Side-chain swaps in a nanobody against a Dabb family protein

The target was a Dabb family protein from Chloroflexota.

Target sequence: MYQRIVCFKFKAGTSPEVVQAHMADFRQLQDAMPYIVSYSGGLAISGDQGAPPGYDSLHYLTFSTLDDIDRYFAHDAHQRFITAHKDIWADVLVLNAEIDTV

Starting nanobody, numbered sequentially rather than by an antibody scheme: QVQLQESGGGLVQAGGSLRLSCAASGIILPIDNVAWYRQTPGKQRERIAIITIDGIIKYVDSVKGRFTISRDDAKNTMYLQMNSLIPEDTAVYYCNLRYRYFSLKADFWGRGTQVTVSS

A model of the two together, with the target as the first chain:
């Protein structure tokens, strides 16, 4: 089992409607890719002691194999998502890790 | 999705020249590094030339002064000019392109082109 975390920071002035479309479009990637085992995501909240969050949104995905992550990245739906949204990104964090089941 | 296609390989006599080309398609993110690698049977793939994102060009010592890497961003094509070829340059040559957009990273490889240098 493998996990992938994606966090976005949006450019200043990005409207709430555009942010919601971004969230919805990312969530809908599962519909095209049944090998995404699980998905969760949400908008960032305040950090510790009310600190500003470093990112605006978080997406968490799980996969059975490393090959499924490569299939996800190469999939046309994911490529269209990047093309449609990349211009509103001020930062992107991506981390893949194996799930430790200990 | 990014696809890379090498061309310009073949058979050449020692002392000769070849120019390899690598055409890229499907680029949707900024390109970080472009590089040429080569591989002989039984050995690991070796990076022989690279252009970094800052435009710095580096070569391994065995090809320095004989090989020149370049790119044409308008054509999405990378080149390797190979001069003064020797039999030790015989290998499969691969082009490599790396995405880097914030922390999003990916490597792409061509299928390779054979270069054979006869004595």
């Amino acid at each position: 089992m493998y996990q992938r975390i994606v966090c976005f920071k949006f450019k200043a002035g990005t409207s709430p409607e555009v942010v919601q479309a971004h969230m919805a479009d990312f969530r809908q990637l599962q519909d095209a890719m049944p090998y995404i085992v699980s998905y969760s995501g949400g908008l960032a909240i305040s950090g510790d002691q009310g600190a500003p969050p470093g990112y605006d949104s978080l997406h968490y995905l799980t996969f059975s194999t490393l090959d499924d992550i490569d299939r996800y990245f190469a999939h046309d739906a994911h490529q269209r998502f990047i093309t449609a949204h990349k211009d509103i990104w001020a930062d992107v964090l991506v981390l893949n890790a194996e799930i430790d089941t200990v | 999705q990014v696809q890379l296609q090498e061309s310009g390989g073949g058979l050449v006599q020692a002392g000769g020249s070849l120019r390899l080309s690598c055409a890229a398609s499907g680029i949707i993110l900024p390109i970080d590094n472009v590089a040429w690698y080569r591989q002989t049977p039984g050995k690991q793939r070796e990076r022989i030339a690279i252009i970094t994102i800052d435009g710095i060009i580096k070569y391994v010592d065995s090809v320095k002064g004989r090989f020149t890497i370049s790119r044409d961003d308008a054509k999405n094509t990378m080149y390797l000019q190979m001069n003064s070829l020797i039999p030790e340059d015989t290998a499969v040559y691969y082009c490599n392109l790396r995405y880097r957009y914030f922390s999003l990273k990916a490597d792409f490889w061509g299928r390779g082109t054979q270069v054979t240098v006869s004595s």

All structures and outcomes described here were computed, not measured, and real binding may differ.

The first mutant, I31N/Y99F, was predicted to perform on par with the starting nanobody, which remained the working design. Position 31 in CDR1 made no lasting contact either way. In CDR3, Y99 had only grazed target F73, whereas F99 rested against it. The pose shifted, and binder L104 gained target I82 and W89 while binder I28 lost Q79 and I82, perhaps an even trade.

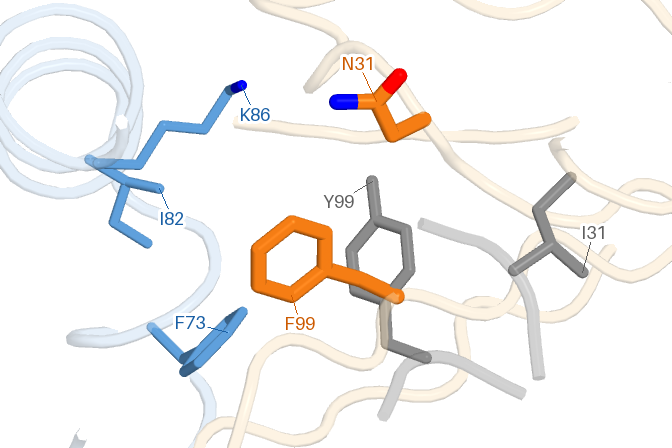
Y99F and I31N near target F73, I82 and K86, with old side chains gray, new ones orange and target residues blue. Dashes in these pictures mark polar contacts in a single prediction; the text counts only contacts that most of the models share.

S103T/L104I was expected to weaken binding greatly and yielded no reliable pose. In CDR3, S103 had paired backbone to backbone with target strand residue V92, and L104 had touched target F73. Both replacements branch next to the backbone, which may have crowded that pairing.

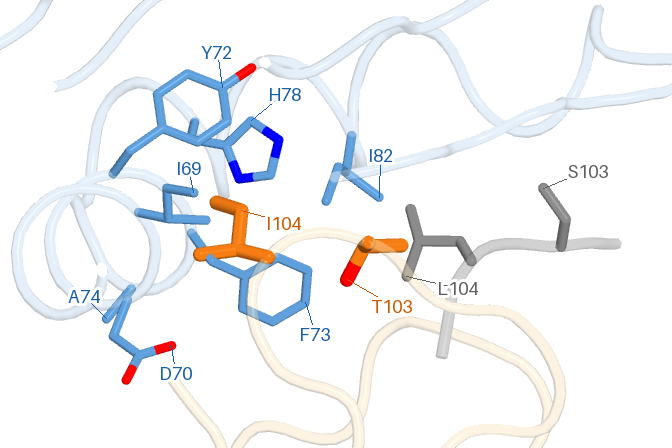
S103T and L104I laid onto the earlier pose, near target F73 and I82.

For I28V/F102Q, the prediction was a large loss of affinity, with no dependable placement. Binder I28 had met the target's helical Q79 and I82, and F102 had covered target W89, A90, D91 and V92. Either a shorter side chain or a polar amide replacing a ring could have removed needed nonpolar surface.

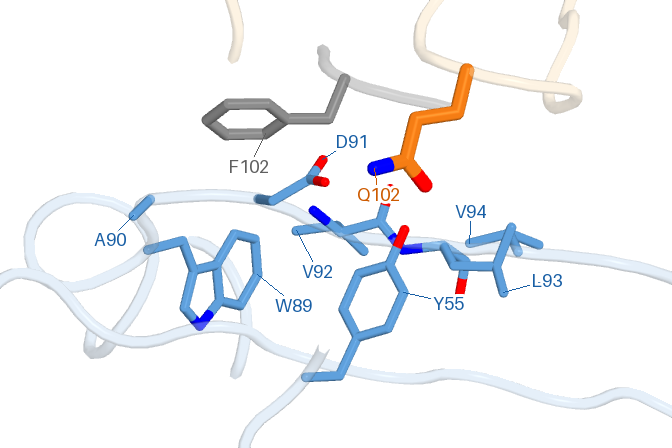
F102Q laid onto the earlier pose, beside target W89 through V94.

L104Y was predicted to perform far worse than the working design, leaving the pose unresolved. This lone swap suggested that the space beside target F73 suited leucine but not a larger, rigid ring bearing a hydroxyl.

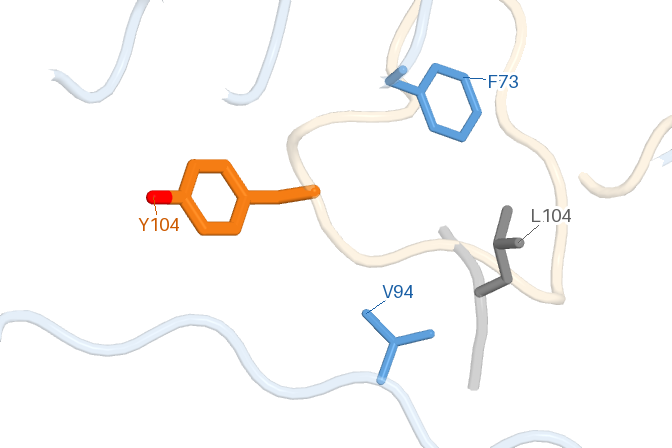
L104Y laid onto the earlier pose, near target F73 and V94.

K58N/Y99F was expected to strengthen binding and became the working design. Position 58 in CDR2 stayed clear of the target, while F99 reached both target F73 and I82, a nonpolar patch plausibly suited to a ring without a hydroxyl. In the shifted pose, the backbones of binder G26, I28 and L29 hydrogen-bonded to target Q79, although binder Q1 left A74 and I28 left I82. Since Y99F had brought no gain alongside I31N, neither swap could take sole credit.

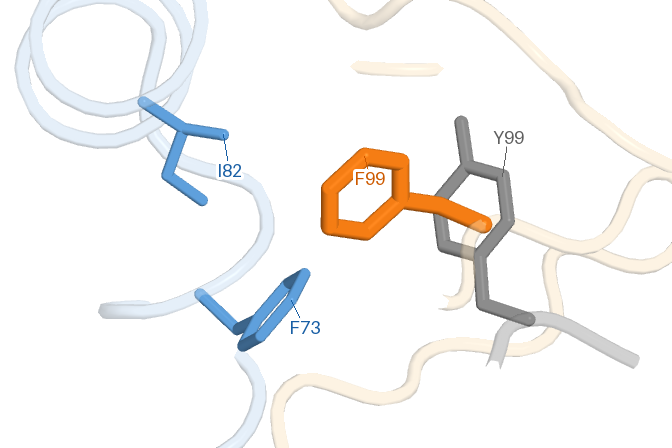
Y99F beside target F73 and I82.

With F99N/A106S, computed affinity fell sharply and no credible pose emerged. Binder F99 and A106 had both lain against target F73, and F99 also against I82. Polar replacements probably matched this hydrophobic surface poorly.

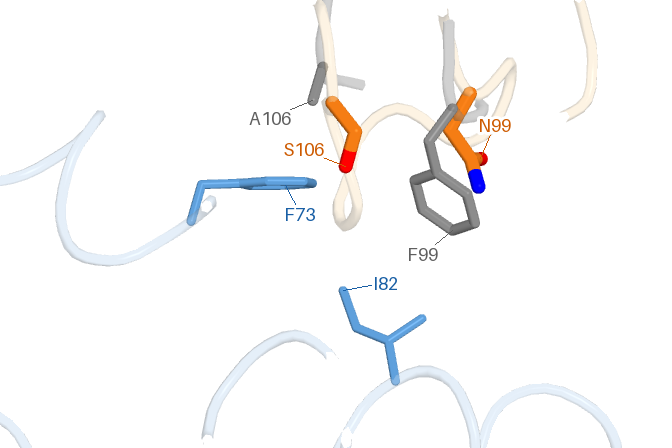
F99N and A106S laid onto the earlier pose, near target F73 and I82.

P30S/Y101K was predicted to perform far worse and could not be placed with confidence. Binder P30 had touched target K86, while Y101 had hydrogen-bonded to the K86 backbone and leaned on K86 and W89. Lysine removed the ring and may have brought like charges together, though the lost proline could also have mattered.

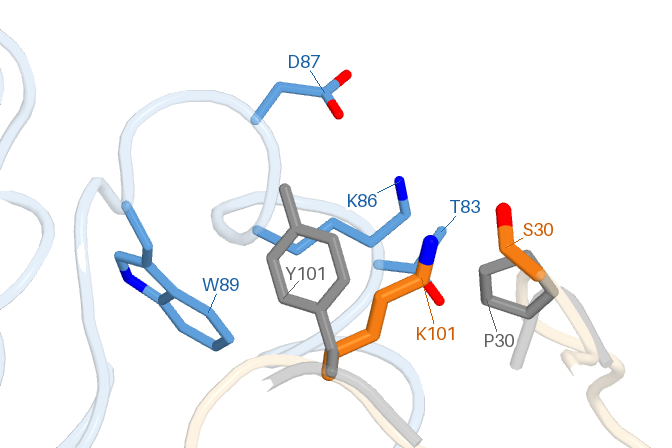
Y101K and P30S laid onto the earlier pose, near target K86 and W89.

Y101Q/F108L was expected to weaken binding severely, and its pose was uncertain. Glutamine can form hydrogen bonds but lacks the flat face that Y101 had offered target K86 and W89. The other swap removed a CDR3 ring then touching target A74, so the cause remained ambiguous.

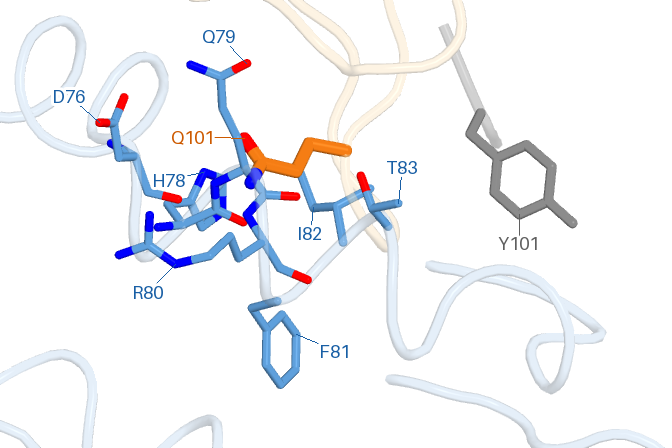
Y101Q laid onto the earlier pose, with target Q79, I82 and T83.

For K105S/D107E, the predicted outcome was a loss of affinity. Position 105 merely brushed target F73 before and after, and 107 had no stable contact. Binder I28 regained target I82, but the CDR1 backbone bonds to Q79 disappeared, suggesting an indirect cost of these CDR3 swaps.

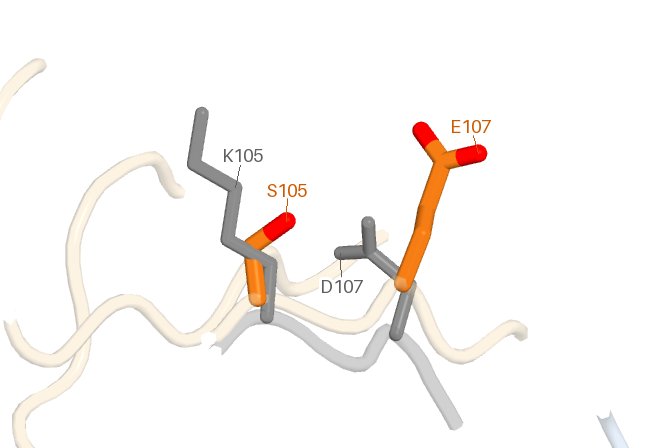
K105S and D107E, with no target residue near enough to draw.

F99Y/Y101K was predicted to perform far worse, with no trustworthy pose. Binder F99 had bridged target F73 and I82, but tyrosine had served there in the starting nanobody. Suspicion therefore fell mainly on Y101K and the loss of the ring against target K86 and W89.

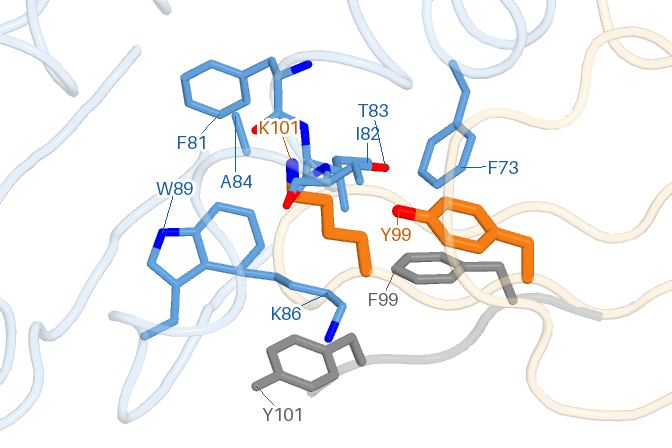
Y101K and F99Y laid onto the earlier pose, near target F73, I82, K86 and W89.

F102W/S103N was expected to weaken binding greatly. Binder W102 kept target A90, D91 and V92 but lost W89. N103 bonded to the target V94 backbone instead of pairing with V92, and binder L104 lost V92 and V94. The larger side chains apparently fitted the target strand less closely.

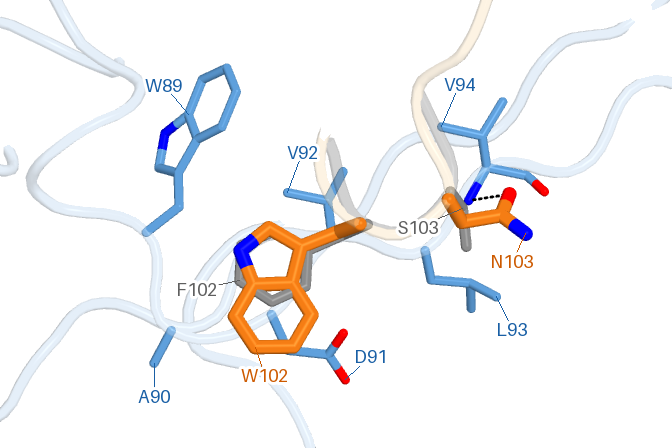
F102W and S103N along target W89 through V94.

L29R/F102L brought a large predicted loss of affinity and no convincing pose. Binder L29 had nestled among target F73, Q79 and I82, a probably awkward place for a long, charged arginine. Leucine at 102 stayed hydrophobic but may have covered target W89 through V92 less well than a ring.

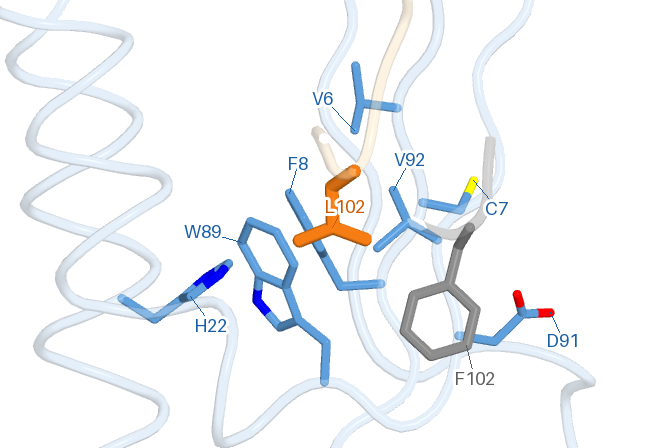
F102L laid onto the earlier pose, near target W89, D91 and V92.

D32F/K105Y was predicted to outperform the working design and replaced it. In CDR1, D32 had made no lasting contact, whereas F32 met target F73, plausibly a favorable aromatic pairing. Y105, like the lysine, only skimmed F73. As the pose shifted, binder I27 gained target A74, I31 gained Q79 and F108 gained D70, while G26 and L29 let go of Q79.

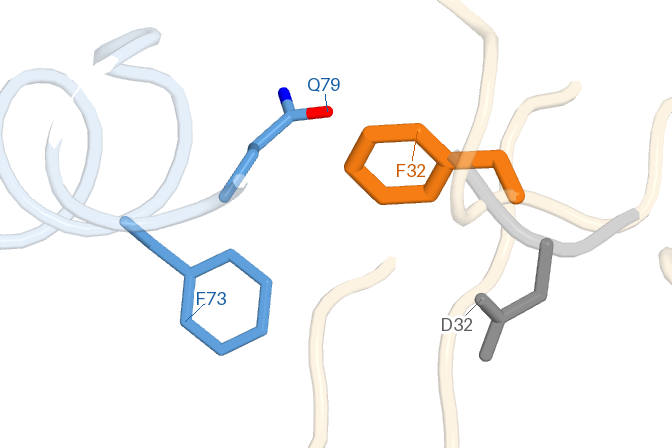
D32F near target F73 and Q79, with the old binder laid onto the new pose.

P30D was expected to strengthen binding and was carried forward. Proline and aspartate alike only grazed target Q79, so the contacts did not explain the gain.

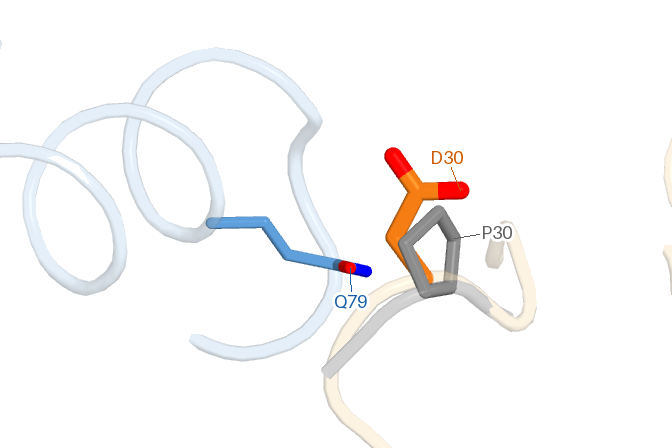
P30D beside target Q79.

For S103N/F108H, the prediction was a steep loss of affinity. Binder N103 kept target L93 and V94 but again bonded to the V94 backbone in place of V92, and H108 lost target D70. Binder I31 gained I82, but F32 left F73 and I28 lost its bond to Q79. The repeated loss of V92 pairing suggested that asparagine fitted poorly, although it was never tried alone.

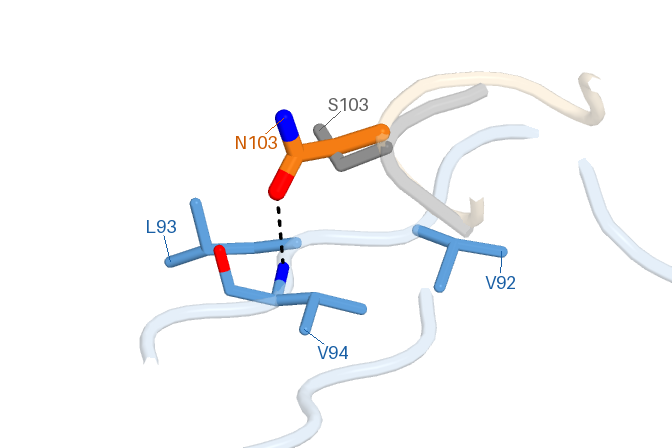
S103N beside target V92, L93 and V94.

F32N was predicted to perform far worse than the working design. Asparagine lost target F73, and binder I27 and I28 came away from target A74 and Q79. The ring thus appeared to anchor CDR1 in this pose, although earlier designs had managed with aspartate there.

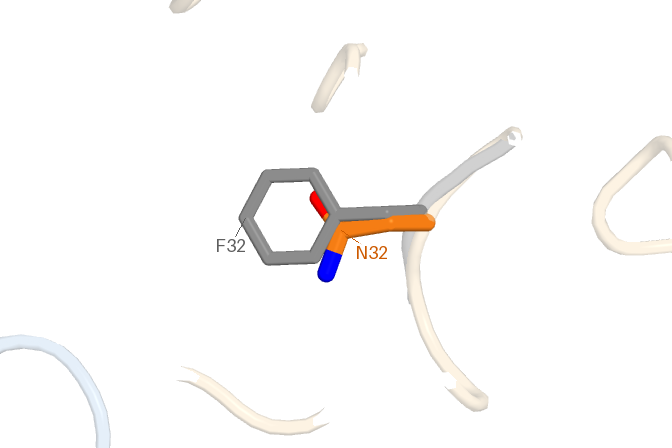
F32N with the old binder laid onto the new pose and no target residue near enough to draw.

F99L/Y101N was expected to weaken binding drastically and gave no reliable pose. The swaps removed the rings facing target F73 and I82 and target K86 and W89, respectively, and the smaller replacements probably left those surfaces poorly covered.

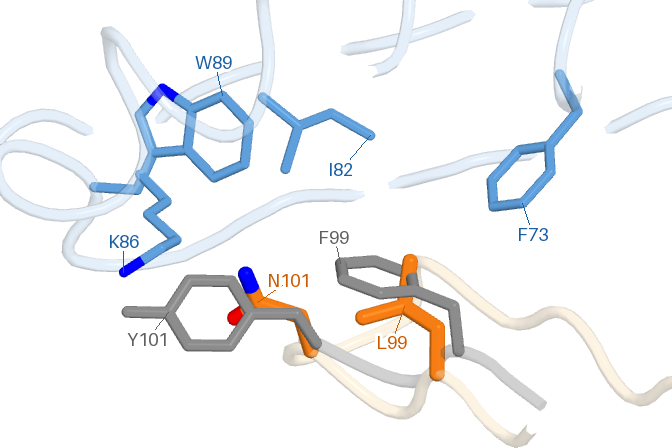
Y101N and F99L laid onto the earlier pose, near target F73, I82, K86 and W89.

The best design overall carried P30D/D32F/K58N/Y99F/K105Y. It had a confidently modelled interface and was predicted to bind far better than the starting nanobody.

Final sequence: QVQLQESGGGLVQAGGSLRLSCAASGIILDIFNVAWYRQTPGKQRERIAIITIDGIINYVDSVKGRFTISRDDAKNTMYLQMNSLIPEDTAVYYCNLRFRYFSLYADFWGRGTQVTVSS

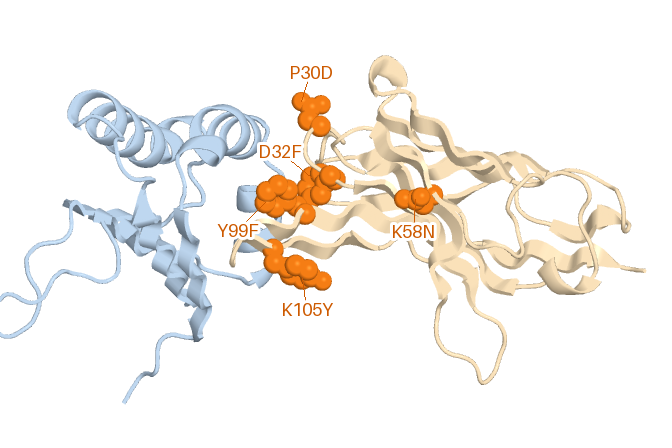
The final complex, with the target pale blue, the binder pale orange and side chains differing from the start as orange spheres.

The predictions favored a binder that surrounded target F73 with nonpolar side chains: phenylalanine at 32 and 99, leucine at 104 and alanine at 106. Along the neighboring loop and strand, they favored Y101 against target K86 and W89, F102 across W89 through V92, and a small serine at 103 with its backbone paired to V92. Binder I27, I28 and I31 completed the interface around target A74, D76 and Q79, and F108 met D70. Aspartate was preferred to proline at 30 for reasons unexplained.

The clearest swaps to avoid, each tested alone, were F32N and L104Y. Every mutant that replaced Y101, F102 or S103, or removed the ring at 99, was also predicted to bind far worse, though always with a second swap present. Overall, the predictions favored preserving this CDR3 fit and adding aromatic contact at target F73.